User: The site on this GCN5-related N-acetyltransferase from Acidobacteriota mixes aromatic and aliphatic side chains with acids and arginines. How can a nanobody cover the greasy parts while accommodating the charges?

Target: MTAERCTTRGKIRHTMGMNFRELNPSDAAAYWNVRLEALETEREAFGKAPEEFRVLSVEDMATRLRDMSDGSFCMGGFDGEALIGIATFIRETRVKEQHKAHIYGVYVKASHRGRGVGRALMQQVLDRARPQAGLDHILLAVATTNTTAFELYRSLGFETWGTEPHALRVGDKFVDEHQMVLRLR

Starting nanobody: QVQLVESGGGLVQAGGSLRLSCAASGRVSDSYPMGWFRQAPGKEREFVAVVIAKLGYTDYAHSVKGRFTISRDNAKNTVYLQMNSLKPEDTAVYYCAVGLWFFSRFIFLYWGQGTQVTVSS

Modelled complex:
Amino acid sequence: MTAERCTTRGKIRHTMGMNFRELNPSDAAAYWNVRLEALETEREAFGKAPEEFRVLSVEDMATRLRDMSDGSFCMGGFDGEALIGIATFIRETRVKEQHKAHIYGVYVKASHRGRGVGRALMQQVLDRARPQAGLDHILLAVATTNTTAFELYRSLGFETWGTEPHALRVGDKFVDEHQMVLRLR
Amino acid sequence: QVQLVESGGGLVQAGGSLRLSCAASGRVSDSYPMGWFRQAPGKEREFVAVVIAKLGYTDYAHSVKGRFTISRDNAKNTVYLQMNSLKPEDTAVYYCAVGLWFFSRFIFLYWGQGTQVTVSS
């Protein structure tokens, strides 16, 4: 008996023990917990974060996941049952803009960085997005100081079309953002 | 899919007041940001005000702070912009918008068709 061929899934093997899937409302508590770490990371980076955003509840996360329109989704990366990475894909819904989509809210927990999780998560988002009818391109923004994420996005085929000066204020200094596009045609 | 319809625009003398309304159809949680933007002829669309009703959070552009007030009636699924002490510089098409939050940031995704406000001197 010939060994089963594994010819097209090499990238997924770099994240052994990890599963990737779209989140649904039953994942709301896990999503809420990942969001809390992301908010604390913002506080450490900026020295400030609006405390009122910490009072958003598990039910608010459930509502958001329930309200995702067709073509939009939140992708989750799981280590066993633990949610450790998220990325959100938003398809534009206006008639003149339905050919566009955006990726927002890419986050991998500190405990799982440097293990290819971010690449695997983005690849899952793109694999879910590419078959969508009428989708022409995908947009995202990344801080110019986030060299790791920038290089990852470039390796996935994203190209910079502009750089926004002073897009973020971090303590007493500003951070520029690259505006990037992936064309699917 | 959320559809937004603005109303309440019109012609008003400088120093006067107007109240804009934006009725949303479809599901809009009180945790979602709702806001107003405006665009004058030949200018870029600019932020005016935002409210997140669940949080009691509001914010305003510097140019309108103290003169404009945003509020939301969750039962009617409607957001309002009370505009007082109007100036000719406030002349613009006003757009309602609904957004999503990503951690502590928010991005506006759904837009109305706009309502014209004209302030004569």

Expert: It has to balance shape against charge, since burying a charged group without a partner is costly. The nanobody's CDR3 loop starts out among the target's helices and strands, while CDR1 and CDR2 lie along helices. Numbering is sequential along each chain, with no antibody scheme. All structures and binding effects here are computed, not measured.

User: Does binding get worse or better with R105N?

Expert: Worse, most likely. In CDR3, the binder's R105 forms a salt bridge with the target's E177. The shorter, neutral asparagine only grazes the target's K48, and the binder's S104 also loses its hydrogen bond to the target's E42. The missing charge pair probably contributes, and the start remains the working design.

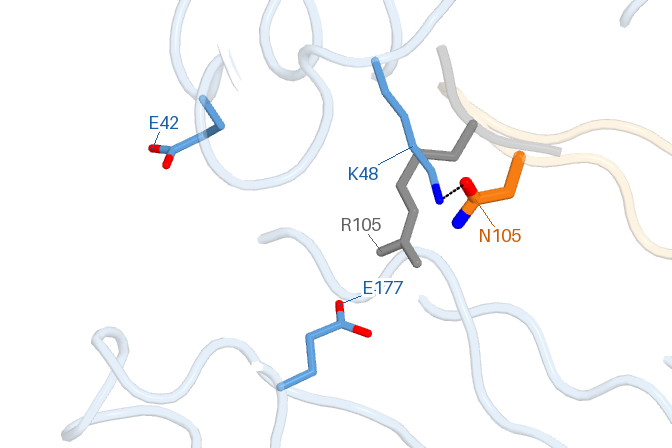
R105N beside the target's E42, K48 and E177, with the old side chain gray, the new one orange and target residues blue. Throughout, dashed lines are the polar contacts of just the one model drawn; the description keeps to bonds found in a majority of the models.

User: Is the variant with F102Q, F103S and I107V predicted to be the better binder?

Expert: No, predicted far worse, with no reliable placement on the target. In the working design, F102 touches the target's R64, T88, I90 and Y104, F103 its A38, I86, G105 and Y107, and I107 its Y104. Replacing both rings with polar groups plausibly strips the hydrophobic core, though this step isolates no single change.

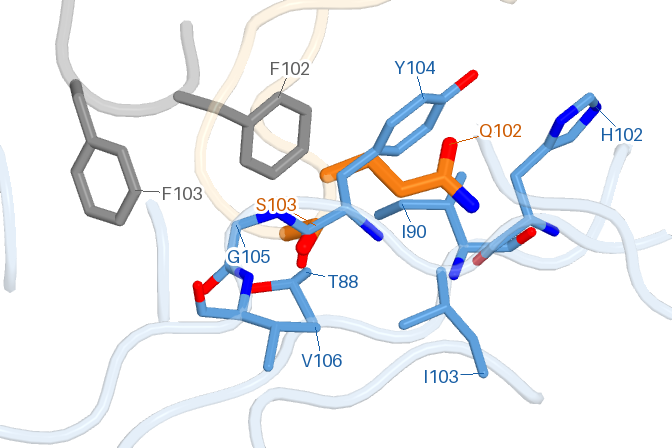
F102Q and F103S laid onto the earlier pose, near the target's T88, I90, Y104 and G105.

User: Does L109Q bind more tightly or more loosely than the working design?

Expert: Neither; it is predicted to bind about as well. In CDR3, glutamine keeps leucine's contact with the target's I90 and adds hydrogen bonds to the target's S69 and, through backbone, T93. Small losses elsewhere may offset these. The position seems to tolerate a polar group, but the change is not kept.

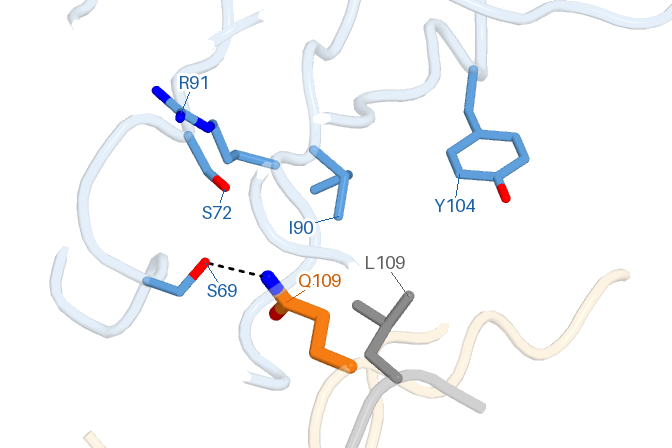
L109Q near the target's S69, S72, I90 and R91.

User: Should I expect Y32S, R105Y and Y110F to boost binding?

Expert: No, expect a steep decline, and the modelled pose is uncertain. The changes remove a CDR1 tyrosine that hydrogen-bonds to the target's D67, the arginine paired with its E177, and the hydroxyl of a ring lying against its T93. Their shares of the damage are unknown.

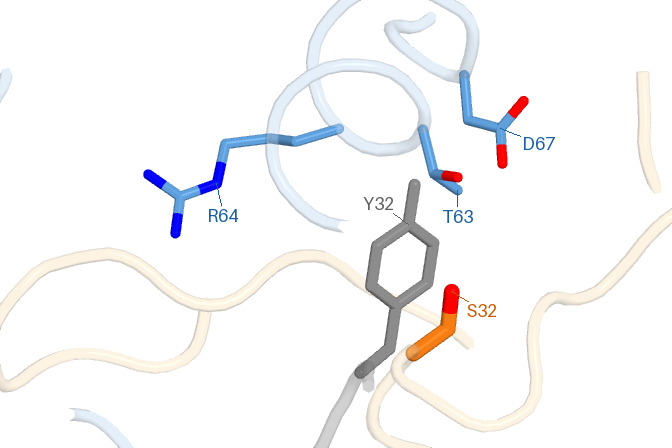
Y32S near the target's T63, R64 and D67.

User: Is binding worse or better with S104E?

Expert: Worse, most likely. This CDR3 serine hydrogen-bonds to the target's E42 and touches its F53, whereas glutamate meets only its A49. A negative charge probably suits this partly greasy, partly acidic spot poorly.

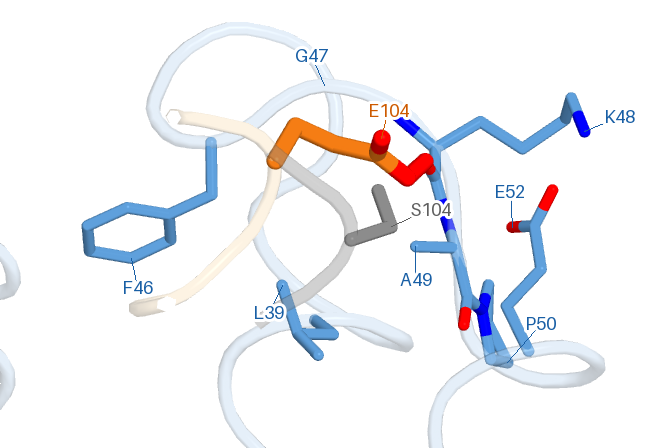
S104E near the target's F46, A49, P50 and E52.

User: Is W101E predicted to be the better binder?

Expert: No, predicted far worse. This CDR3 tryptophan lies against the target's R35, L56, M61 and R64. Glutamate forms salt bridges with the target's R35 and K48, but the pose shifts and CDR2 loses contact with the target's E52 and F53. New charge pairs apparently cannot replace the nonpolar fit.

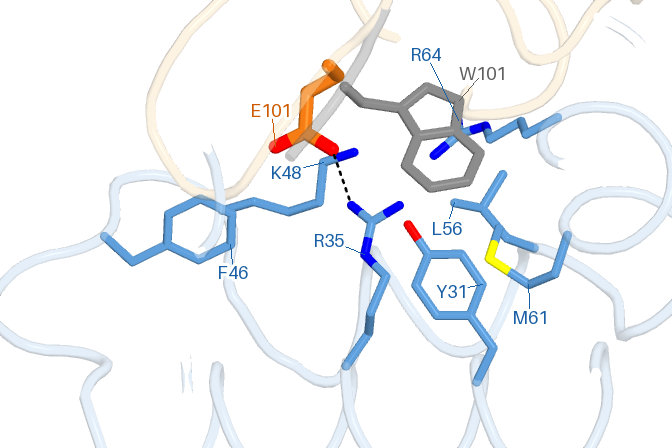
W101E among the target's R35, K48, L56, M61 and R64.

User: Do S31D, K54S and F103I make binding tighter or looser?

Expert: Much looser, by prediction, and no dependable pose emerges. The binder's S31 in CDR1 and K54 in CDR2 both touch the target's D60, the lysine through a salt bridge. The changes remove that pairing, bring an acid toward an acid and take away the binder's F103 ring. Any of these could hurt.

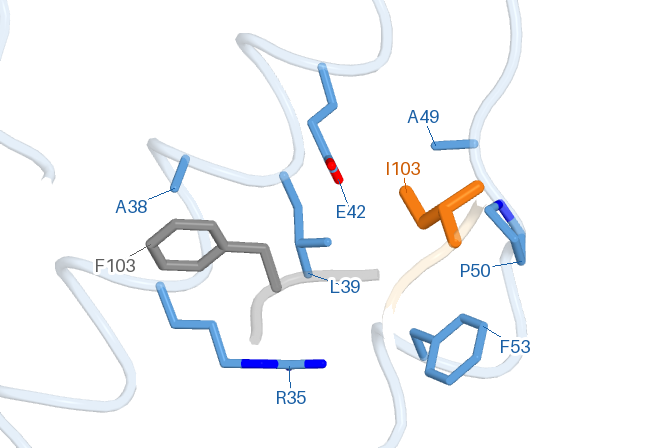
F103I laid onto the earlier pose, near the target's R35, A38, L39 and F53.

User: Should I expect a boost from S29Q, F103K and R105L?

Expert: No, expect a large decline, with the binder's position unresolved. Its S29 only brushes the target's T63, so the likelier causes are a charge in place of the well-surrounded F103 ring and the lost pairing with the target's E177.

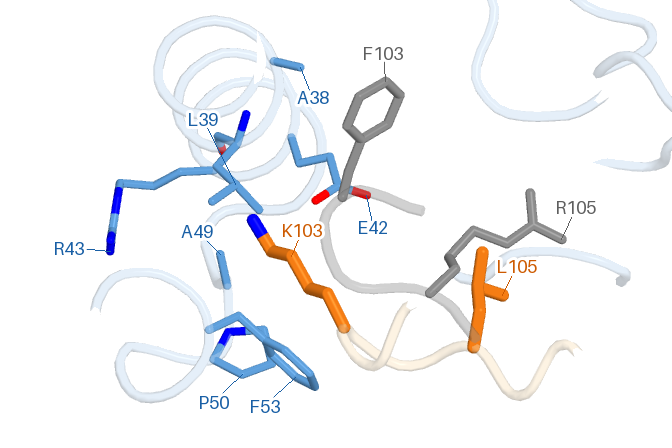
F103K and R105L laid onto the earlier pose, near the target's A38, L39, E42 and F53.

User: Does binding get worse or better with K54W, Y57H and Y110H?

Expert: Far worse, most likely, and the model settles on no clear pose. Tryptophan cannot replace lysine's salt bridge to the target's D60. The binder's Y57 has only a glancing contact with the target's E52, while Y110 rests on its T93. The lost charge is a suspect, but an unconfirmed one.

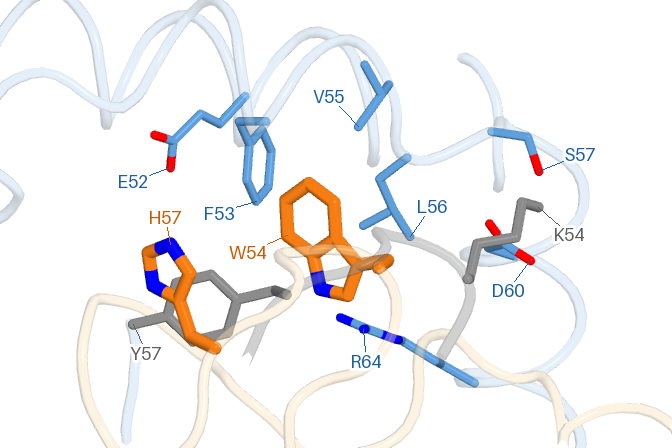
K54W and Y57H near the target's E52, F53, L56 and D60.

User: Is V28I predicted to be the better binder?

Expert: No, predicted comparable. Neither side chain at this CDR1 position makes steady contact with the target, so the extra carbon has little to act on. The start is still the working design.

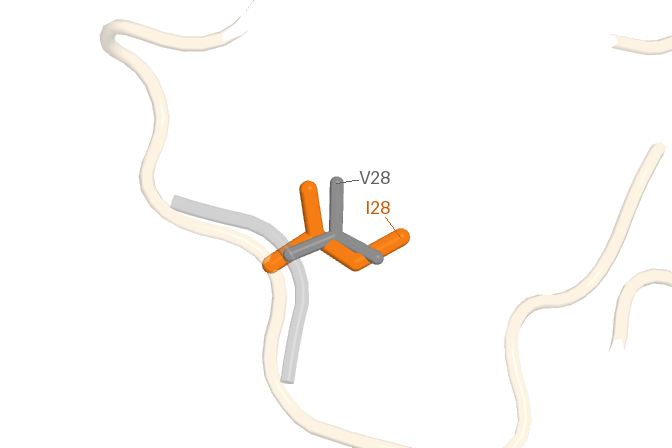
V28I, with no target residue close enough to be drawn.

User: With W101L, S104I and L109Q, is binding tighter or looser?

Expert: Tighter, according to the prediction, and this becomes the working design. Leucine gives up tryptophan's broad contacts, but touches the target's F53 and keeps the backbone hydrogen bond to its R64. Isoleucine trades the hydrogen bond to the target's E42 for nonpolar contact with its F46, A49 and V170. Glutamine bonds as it did alone, when it made no clear difference. That points toward the two aliphatic changes without separating them.

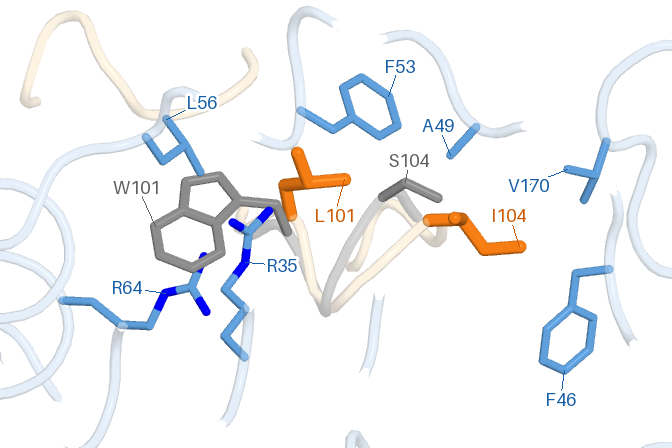
W101L and S104I among the target's F46, A49, F53, R64 and V170.

User: Should I expect L55F, L100N and I107R to boost binding?

Expert: No, expect a sharp decline, with no trustworthy pose. L55, in CDR2, touches the target's E52 and L56, L100 its R64, and I107 its Y104. Putting polar and charged groups at those CDR3 contacts may be costly, though the bulkier ring in CDR2 could contribute too.

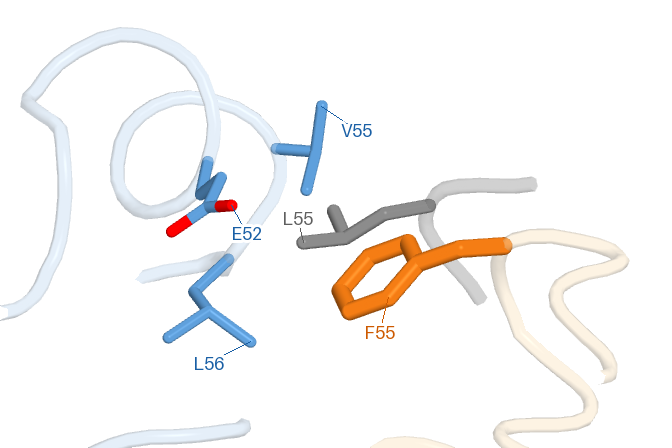
L55F near the target's E52, V55 and L56.

User: Do L55F, R105K and Y110F make binding worse or better?

Expert: Worse, most likely. The new CDR2 ring keeps leucine's contacts and adds the target's V55, while the ring at binder position 110 moves from the target's T93 to its S69. Lysine hardly reaches the target's E177, whereas arginine pairs with it and lies along the target's Y104 and L168. Positive charge alone may be insufficient there, although the other changes cloud the comparison.

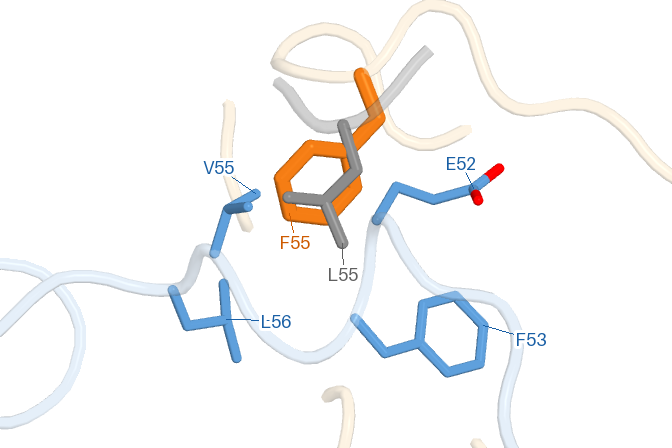
L55F beside the target's E52, F53, V55 and L56.

User: Is L55H predicted to be the better binder?

Expert: No, predicted worse. Histidine keeps the contacts with the target's E52 and L56 and adds its V55, so the local contacts don't explain the decline. Farther away, the binder's R27 loses a salt bridge to the target's D67.

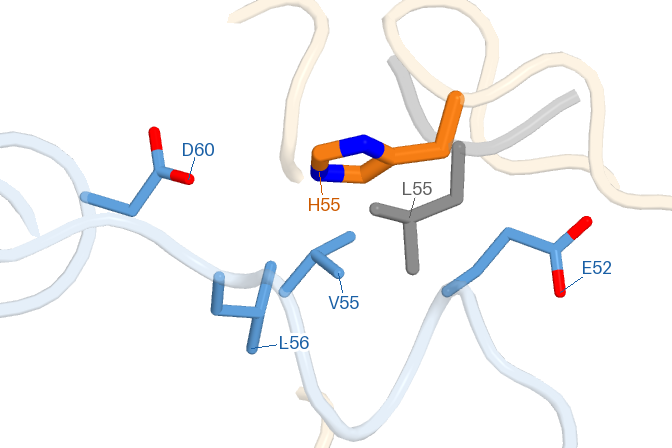
L55H near the target's E52, V55, L56 and D60.

User: Does F102V bind more tightly or more loosely?

Expert: More tightly, by prediction, so it joins the working design. Phenylalanine touches the target's T88, I90 and Y104, and valine keeps only the last. Elsewhere, the binder's I104 gains the target's F53, and the binder's Q1 hydrogen-bonds to the target's S69 and D70. A smaller nonpolar side chain may let the loop settle better against the strands.

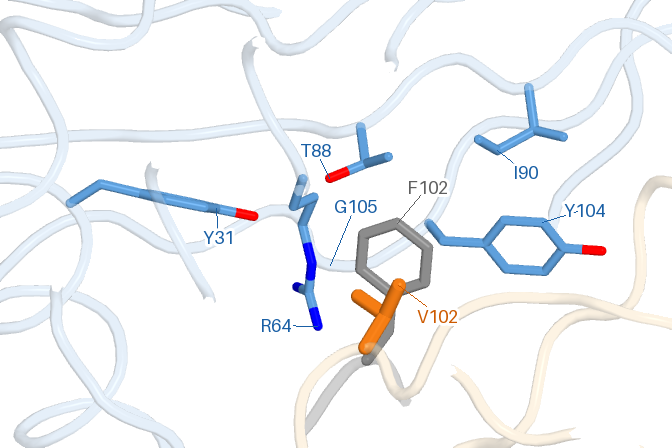
F102V near the target's T88, I90 and Y104.

User: Should I expect a boost from Y32G, L101V and F103W?

Expert: No, expect a large decline. Glycine loses tyrosine's hydrogen bonds to the target's D67 and T63 backbone, along with its contact with the target's R64. Valine keeps leucine's partners, and tryptophan keeps phenylalanine's while adding the target's Y31. The missing tyrosine is the most visible loss, but crowding by the larger ring is also possible.

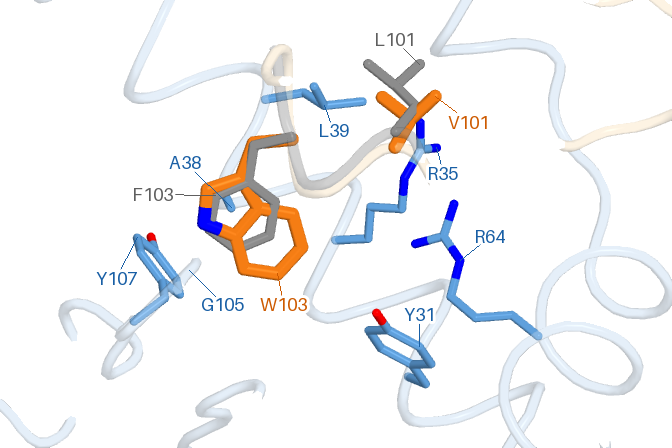
F103W and L101V near the target's Y31, R35, A38, R64 and Y107.

User: Is binding worse or better with L101F, R105E and I107A?

Expert: Far worse, most likely. Phenylalanine adds contact with the target's L56 and R64, but alanine no longer reaches its I90. Glutamate forfeits the salt bridge to the target's E177 and instead hydrogen-bonds to the backbone of the target's G105. The charge reversal is a plausible cause, though it is not isolated.

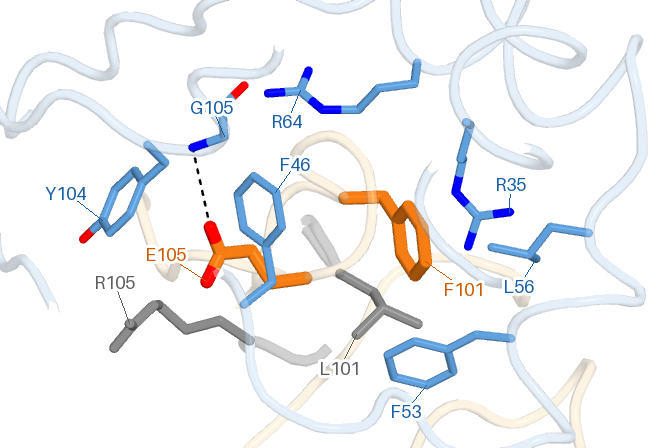
L101F and R105E near the target's F53, L56, R64, Y104 and G105.

User: Is the variant with V28T, S31A and I107V predicted to be the better binder?

Expert: Yes, predicted better, and all three are kept. Threonine, like the valine it replaces, stays clear of the target. Alanine still touches the target's D60, and the new valine its I90 and Y104. Elsewhere, the binder's D59 gains a salt bridge with the target's R169, and the binder's I104 touches the target's V170. The changed residues' own contacts don't explain the gain, and none can be credited alone.

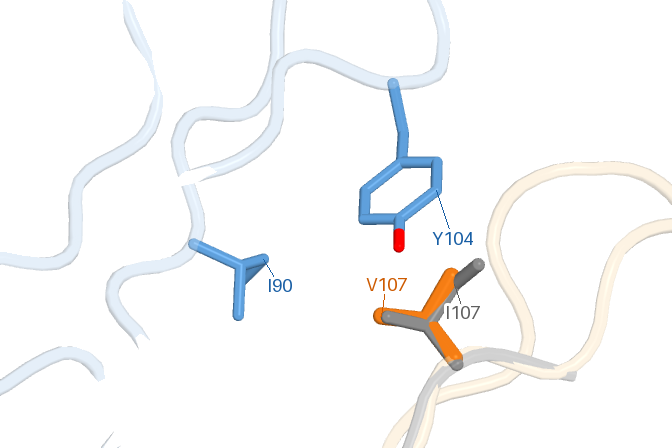
I107V against the target's I90 and Y104.

User: Which design is best overall, and what does this target want?

Expert: The best carries V28T, S31A, W101L, F102V, S104I, I107V and L109Q. It is predicted to bind far better than the start, with a confidently modelled interface.

Final nanobody: QVQLVESGGGLVQAGGSLRLSCAASGRTSDAYPMGWFRQAPGKEREFVAVVIAKLGYTDYAHSVKGRFTISRDNAKNTVYLQMNSLKPEDTAVYYCAVGLLVFIRFVFQYWGQGTQVTVSS

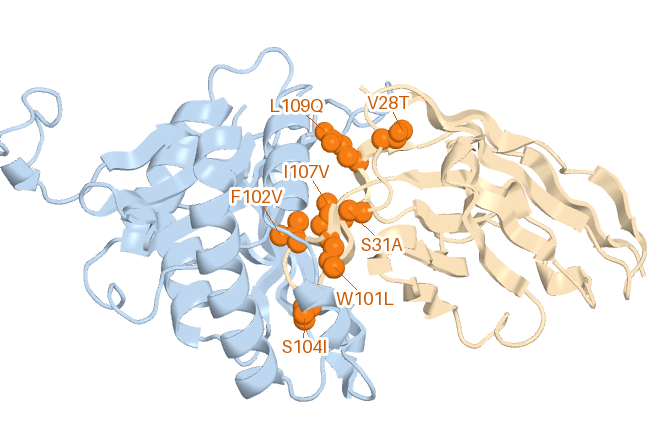
The final complex, with the target pale blue, the binder pale orange and side chains that differ from the start as orange spheres.

The predictions favor a nonpolar CDR3 core built from modest aliphatic side chains: the binder's L101 and I104 against the target's F53, and the binder's V102 and V107 against the target's Y104. They also favor keeping the binder's F103 among the target's R35, A38, I86, G105 and Y107, although it is only ever replaced alongside other changes.

Around that core, they favor arginine at binder position 105 for the target's E177, and leucine at 55 along the target's E52 to L56. With less direct evidence, they support the binder's K54 for the target's D60 and the binder's Y32 for the target's D67. Binder position 109 accepts leucine or glutamine, and 28 tolerates small substitutions.

They disfavor acids at binder positions 101 and 104, histidine at 55, and giving up the salt bridge to the target's E177. Extra bulk or extra contact is no guarantee of better predicted binding on this surface.